Interviewer: A phenylalanine on one helix of the target, an ABM domain-containing protein, has two aromatic antibody side chains resting against it.

The target sequence is: MTVPVVAIFVSKPGKEETLEQLFRGVIEKTHAEEGCIIYQLNRDSENPRRFVWTEEWESRDLLQKHLQSAHIIHLFSELPKYIETSDVMVLDKLAGGQAK

The starting antibody Fv is: VH: QVQLVQSGAEVKKPGASVKVSCKASGYGSRLDYMHWVRQAPGQGLEWMGYIDLLDGKTKYNEKFKGKATMTSDTSASTAYMELSSLRSDDTAVYYCARSVYWSGAFDYWGQGTTVTVSS VL: DIVMTQSPSTLSASVGDRVTITCKASQSIYDNLAWYQQKPGKAPKLLISDADNLQSGVPSRFSGSGSGTEFTLTISSLQPDDFATYFCQQHSSTPYTFGQGTKLEIK

This is the structural model for those sequences.
Amino acid sequence: MTVPVVAIFVSKPGKEETLEQLFRGVIEKTHAEEGCIIYQLNRDSENPRRFVWTEEWESRDLLQKHLQSAHIIHLFSELPKYIETSDVMVLDKLAGGQAK
Amino acid sequence: QVQLVQSGAEVKKPGASVKVSCKASGYGSRLDYMHWVRQAPGQGLEWMGYIDLLDGKTKYNEKFKGKATMTSDTSASTAYMELSSLRSDDTAVYYCARSVYWSGAFDYWGQGTTVTVSS
Amino acid sequence: DIVMTQSPSTLSASVGDRVTITCKASQSIYDNLAWYQQKPGKAPKLLISDADNLQSGVPSRFSGSGSGTEFTLTISSLQPDDFATYFCQQHSSTPYTFGQGTKLEIK
């Protein structure tokens, strides 16, 4: 069963734009990874500092491989400069999916 | 609201073993490490190692290899540390502490578990 | 192993004073330094990560500075609640190591 992930990052005040560019920088490489089904960057329409990743991975093993990739390790080395808070959930899929 | 709650104090004889638990609740991240830190009476803090809560992989301070064994049960949101072949100089308070993948600082700490080893 | 050396070991000060605690690393740790406060019988509490990153909920009178091998923790106006032992910790490379601690006593 595939693995959904929701990752929420709130930027420090005034760091919204820089954080967005840092996040955008990992999308193309992540889409090319084995097991990446969905890798979507979103922003809370009512809070410009709140970014939300919605992701789906073929397996937990492939998610773990993604987390050890060079582009994600680099992202993680930069995050403390720009984020105020974080909340990451690795989820169990229950029901729903693509609309017909 | 993130809490790390450790198991209660232990009194042991030399040569015995002890297993300390650390249960997490109110967690805001699952990309994190659980660390274990020792504080002997009247002494400073000493890092013992960590367990990666996503994949169960461990890293030990070489000083504690063979003494400490770290495991986790992700379904119970609980990490464990077992100390073997206890000696009197293993008497200390043992803390669990969390870090996220993107910072090596310990942002949440358990209340500590006192282990006393006496003959 | 990276040795962390704090100074002073004990510091006596009055409420309202500006106090500074220094931490020196035996080799460069870049900005990978944390400061903790510990009160008797309690677990340490993180004040500052990454040398100068003040943690949420920590009073703004606390600040950190430094990079490379020398770091400082400053309390701009000492309050009664600041009466504690302070530790620095490097998080640059394993084994992570702590300074020996600085006991801050209020006169």

How do the two meet?

Designer: All structures and binding outcomes here are computed, and none is measured. Numbering runs sequentially along each chain. Antibody residues are marked heavy or light, and the rest are the target's.

That phenylalanine is F76. From CDR-H3, heavy Y101 lies against it and L67, while heavy W102 sits among F9, F76, L79, I83, S86 and V88. Heavy L31 touches L67 and V88, heavy L54 meets Q64, and heavy R30 hydrogen-bonds to the backbone of V88 and V90. Light D50 rests on P80, and light N53 hydrogen-bonds to K12.

Interviewer: With that as the baseline, what do heavy G28Q and light N53R do?

Designer: The variant ranks far worse, so neither is kept. Heavy G28 only grazes D87 and V88, while light N53 supplies the bond to K12. Arginine may be repelled by that lysine, or CDR-H1 may need glycine's flexibility, but there is no reliable pose to show which.

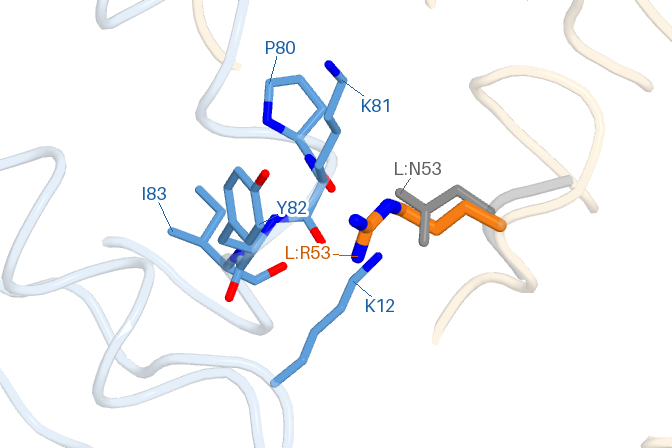
Light N53R is laid onto the earlier pose near K12, P80 and K81, with the old side chain gray, the new one orange and target residues blue. Each close-up shows one of several predicted models, with close polar atoms joined by dashes; the text goes by what most predictions agree on, which may be fewer bonds.

Interviewer: What about heavy S29N with heavy L54F?

Designer: This pair is predicted to bind better and becomes the baseline. In CDR-H2, the leucine meets only Q64, whereas heavy F54 spreads across R60, L63, Q64, L67 and V90 and makes a backbone hydrogen bond with R60. Its ring probably covers this largely nonpolar patch more fully. Heavy position 29 also goes from brushing D87 and V88 to a backbone-to-backbone bond with V90, so either mutation could contribute.

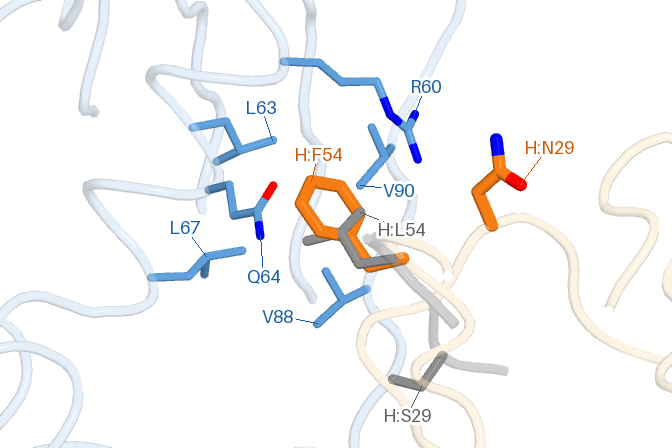
Heavy L54F and heavy S29N are shown with R60, L63, Q64, L67, V88 and V90.

Interviewer: And heavy F54L with heavy W102Y?

Designer: Predicted affinity decreases sharply, and the baseline stays. The variant cannot be placed with confidence. It gives up the ring beside L63 and L67 and puts a smaller, hydroxyl-bearing ring where tryptophan meets F9 and F76. The starting design docks with heavy L54, so I suspect the tyrosine, though it isn't isolated here.

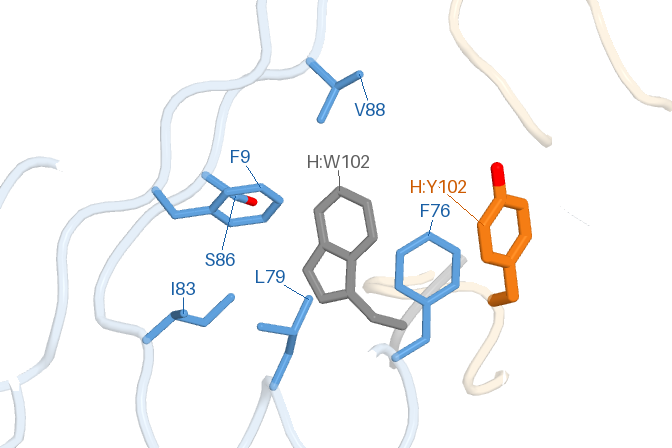
Heavy W102Y is laid onto the earlier pose among F9, F76, L79 and S86.

Interviewer: How do heavy G56R and heavy V100L fare?

Designer: They rank better, and both carry forward. Heavy position 56, in CDR-H2, has no lasting target contact before or after. Heavy position 100, in CDR-H3, goes from none to just brushing S86. The contacts don't explain the gain.

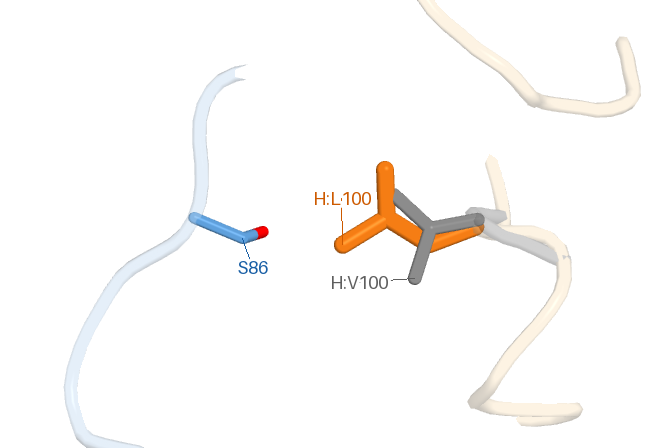
Heavy V100L is shown beside S86.

Interviewer: What happens with heavy N29Y and light N53W?

Designer: The variant is predicted to bind worse and is dropped. Heavy N29 only grazes V88 in this baseline, while the tyrosine lies against V90 and bonds to its backbone. Heavy W102 also gains a hydrogen bond to S86. However, light W53 trades hydrogen bonds with K12 and the P80 backbone for packing against K12 and E84. Light D50 loses P80, and heavy F54 loses its bond to R60. These losses may outweigh the gains.

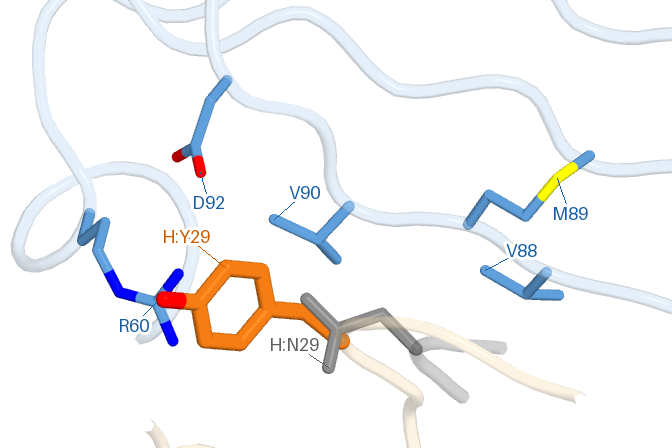
Heavy N29Y is shown with R60, V88, M89, V90 and D92.

Interviewer: Take heavy D55N with heavy Y101K.

Designer: That ranks much worse, leaving the baseline unchanged. Heavy D55 touches and hydrogen-bonds to Q64, and heavy Y101 covers L67 and F76. No dependable pose emerges for their replacements. Lysine's charge seems ill suited to that nonpolar surface, but neutralizing the aspartate could matter too.

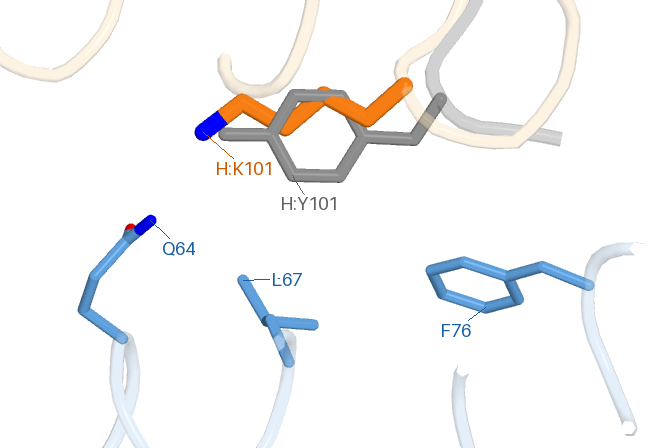
Heavy Y101K is shown near Q64, L67 and F76.

Interviewer: What does heavy W102E do alone?

Designer: It brings a large decrease in predicted affinity and is discarded. The tryptophan occupies the pocket lined by F9, F76 and L79, and with glutamate the docking becomes uncertain. Burying a carboxylate there would probably cost its water shell with little in return.

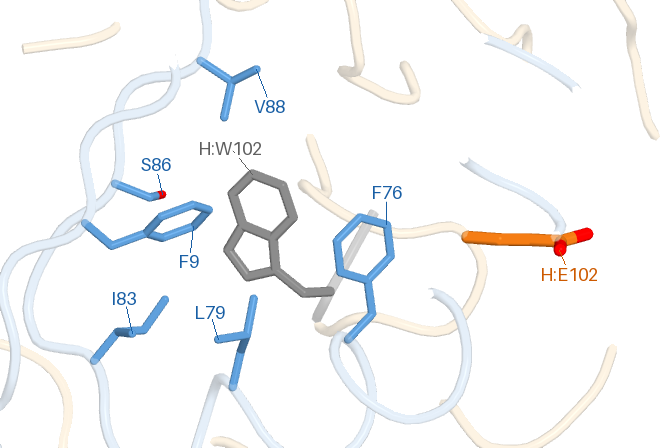
Heavy W102E is laid onto the earlier pose among F9, F76, L79 and I83.

Interviewer: And heavy W102A?

Designer: It also ranks far worse and is set aside, again without a trustworthy pose. Alanine is uncharged, so charge cannot be the whole story at this position. A methyl group presumably leaves most of the pocket empty.

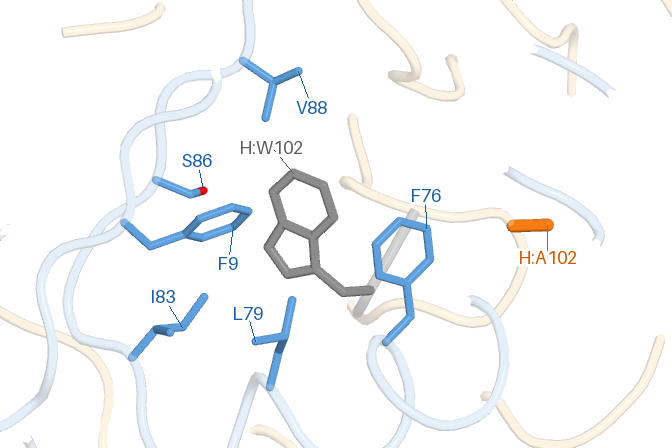
Heavy W102A is laid onto the earlier pose among F9, F76, L79 and V88.

Interviewer: What comes of heavy F54H and heavy D55H together?

Designer: They are predicted to bind much worse, so the baseline holds. The original residues cover the patch around L63 and L67 and bond to Q64, while the histidines have no clear placement. A more polar ring may suit the patch poorly, and the Q64 bond may be lost.

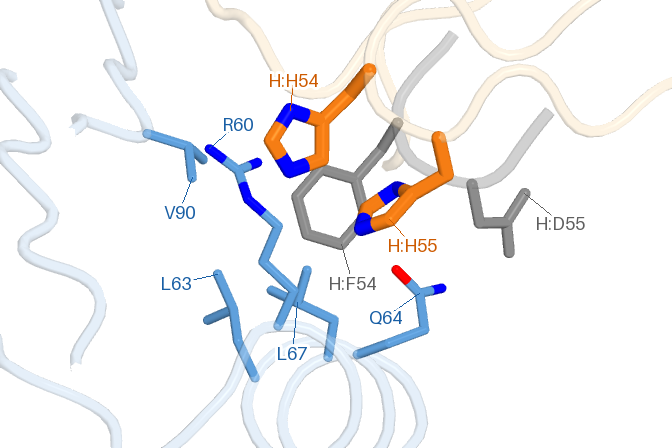
Heavy F54H and heavy D55H are shown with R60, L63, Q64, L67 and V90.

Interviewer: How about heavy S103L?

Designer: Predicted affinity increases, making this the baseline. Neither serine nor leucine holds a steady target contact in this comparison. Next door, heavy W102 gains a hydrogen bond to S86 and loses its contact with I83. The leucine may act indirectly, adjusting how CDR-H3 seats the tryptophan.

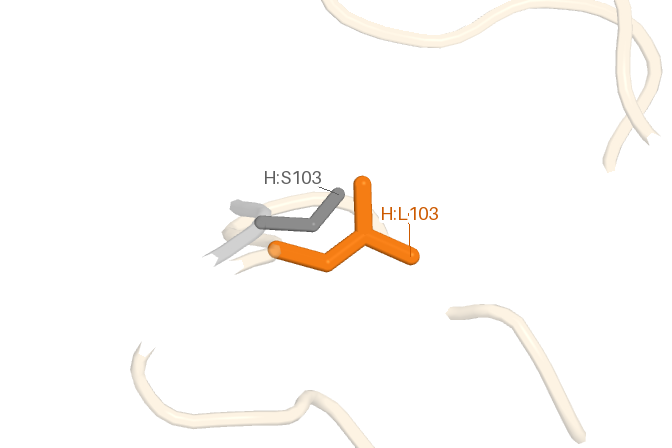
Heavy S103L is shown with no target residue close enough to draw.

Interviewer: What do heavy W102F and light D50I give?

Designer: A variant that ranks far worse and isn't kept. Heavy F102 still meets F9, F76, L79 and S86 and picks up I83, but it loses V88 and the hydrogen bond to S86. Light I50 keeps P80 and adds K81. Phenylalanine lacks tryptophan's reach and ring NH, which could explain the drop, as could removing a negative charge near K81.

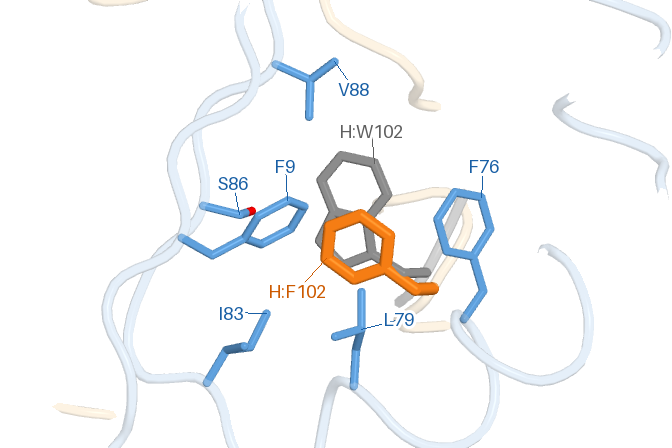
Heavy W102F is shown among F9, F76, L79, I83, S86 and V88.

Interviewer: Consider heavy F54W with heavy Y101I.

Designer: Predicted affinity decreases steeply, and both are dropped. The new contacts can't be modelled reliably. Tryptophan may be too bulky where heavy F54 fits between the helix and V90, or branched isoleucine may not replace tyrosine's flat face against L67 and F76.

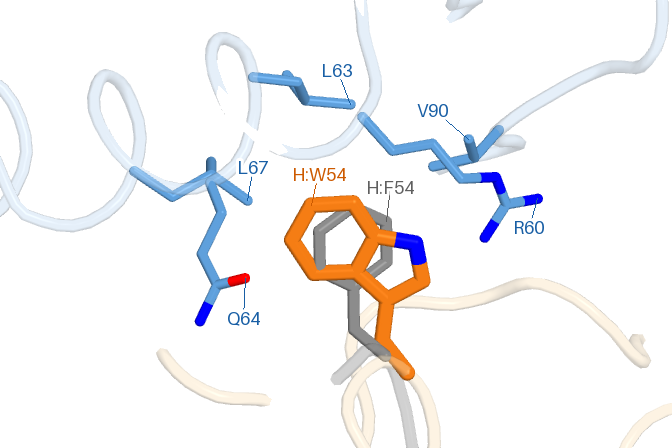
Heavy F54W is shown with R60, L63, Q64, L67 and V90.

Interviewer: And heavy W102L by itself?

Designer: It is predicted to bind far worse, so tryptophan stays. Its pocket contacts and S86 bond give way to an uncertain pose. Leucine is hydrophobic, which suggests that the pocket also asks for size, a flat shape or a hydrogen-bond donor.

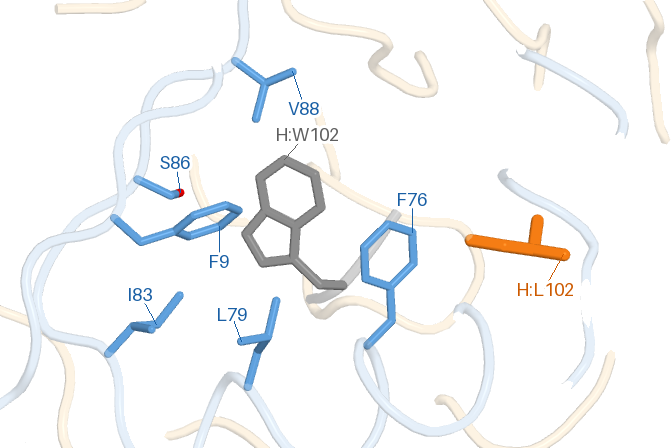
Heavy W102L is laid onto the earlier pose among F9, F76, L79 and S86.

Interviewer: Where do heavy L100Y and light N53H land?

Designer: They rank much worse than the baseline, which stands. Heavy Y100 brushes S86 just as leucine does. Light H53 keeps the bonds to K12 and the P80 backbone and adds packing against K12 and K81. In CDR-H1, heavy N29 loses the bond and packing it has with V90 in this baseline. Heavy R30 exchanges a salt bridge to D87 for a backbone bond with V88 and contact with V90. That shift may be costly, but it doesn't clearly account for so large a drop.

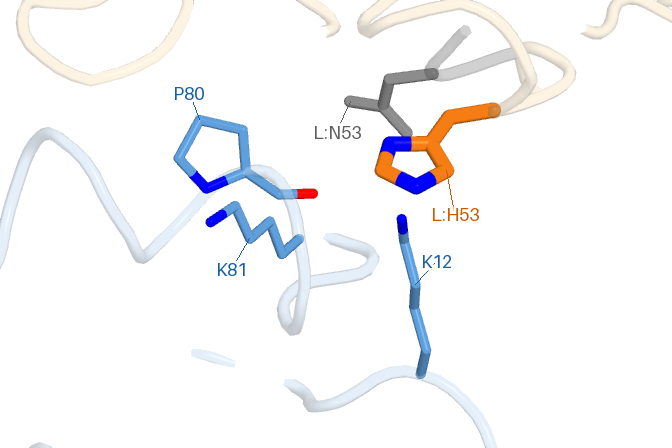
Light N53H is shown with K12, P80 and K81.

Interviewer: What about light N32K and light Y96F?

Designer: The pair ranks better and joins the baseline. In CDR-L1, light N32 has no lasting contact, whereas the longer lysine hydrogen-bonds to the backbone of S77. Light position 96, in CDR-L3, has no stable contact either way, and heavy N29 loses its packing against V90. The new bond is a plausible cause, though the mutations aren't separated.

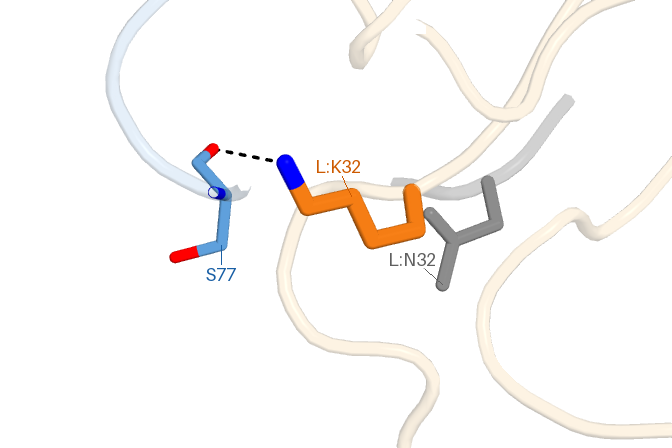
Light N32K is shown beside S77.

Interviewer: And heavy R30S with light S49I?

Designer: Predicted affinity decreases greatly, and neither carries forward. Heavy R30 only skims V88 here, light S49 is a framework residue without steady target contact, and the variant has no convincing pose. The contacts leave this unexplained.

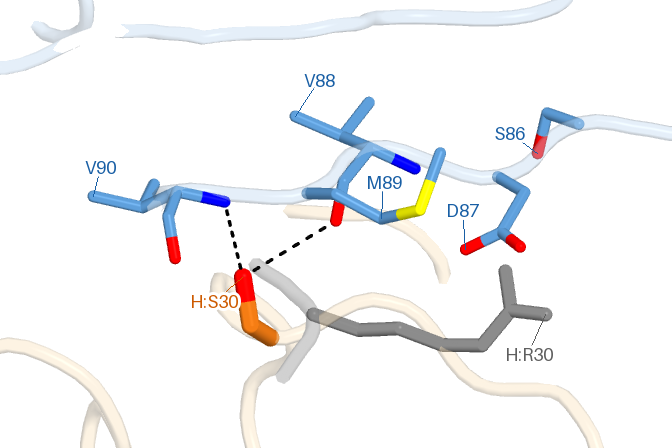
Heavy R30S is shown along the target stretch from S86 to V90.

Interviewer: Which design is best overall?

Designer: The one combining heavy S29N, L54F, G56R, V100L and S103L with light N32K and Y96F. It ranks far better than the start, and its interface is predicted with confidence.

Its sequence is: VH: QVQLVQSGAEVKKPGASVKVSCKASGYGNRLDYMHWVRQAPGQGLEWMGYIDLFDRKTKYNEKFKGKATMTSDTSASTAYMELSSLRSDDTAVYYCARSLYWLGAFDYWGQGTTVTVSS VL: DIVMTQSPSTLSASVGDRVTITCKASQSIYDKLAWYQQKPGKAPKLLISDADNLQSGVPSRFSGSGSGTEFTLTISSLQPDDFATYFCQQHSSTPFTFGQGTKLEIK

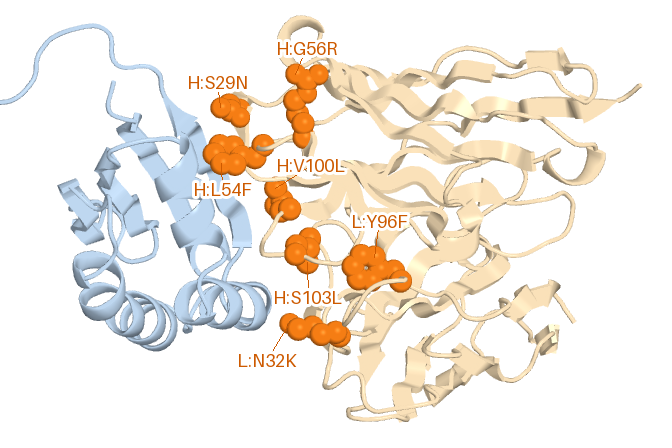
The whole final complex has the target in pale blue, the antibody in pale orange and side chains that differ from the start as orange spheres.

Interviewer: So what does this target want from a binder?

Designer: Most clearly, the predictions favor tryptophan at heavy 102, filling the pocket of F9, F76, L79 and V88 and bonding to S86. Glutamate, alanine and leucine each rank far worse there alone, as do tyrosine and phenylalanine alongside other mutations.

The other preferences rest mostly on paired mutations and are less certain. The predictions favor phenylalanine at heavy 54 over the L63 and L67 patch, aspartate at heavy 55 for Q64, and tyrosine at heavy 101 against L67 and F76. In the final model, heavy L31 adds nonpolar contact with L67 and V88, and heavy L103 reaches P80.

The light chain supplies a mostly polar rim. Light D31 forms a salt bridge with K81, light K32 bonds to the S77 backbone, light D50 rests on P80, and light N53 bonds to K12 and the P80 backbone. The predictions favor avoiding charged or smaller residues at the aromatic positions and bulkier ones at light 53, and treating even lightly touching residues such as heavy R30 with care.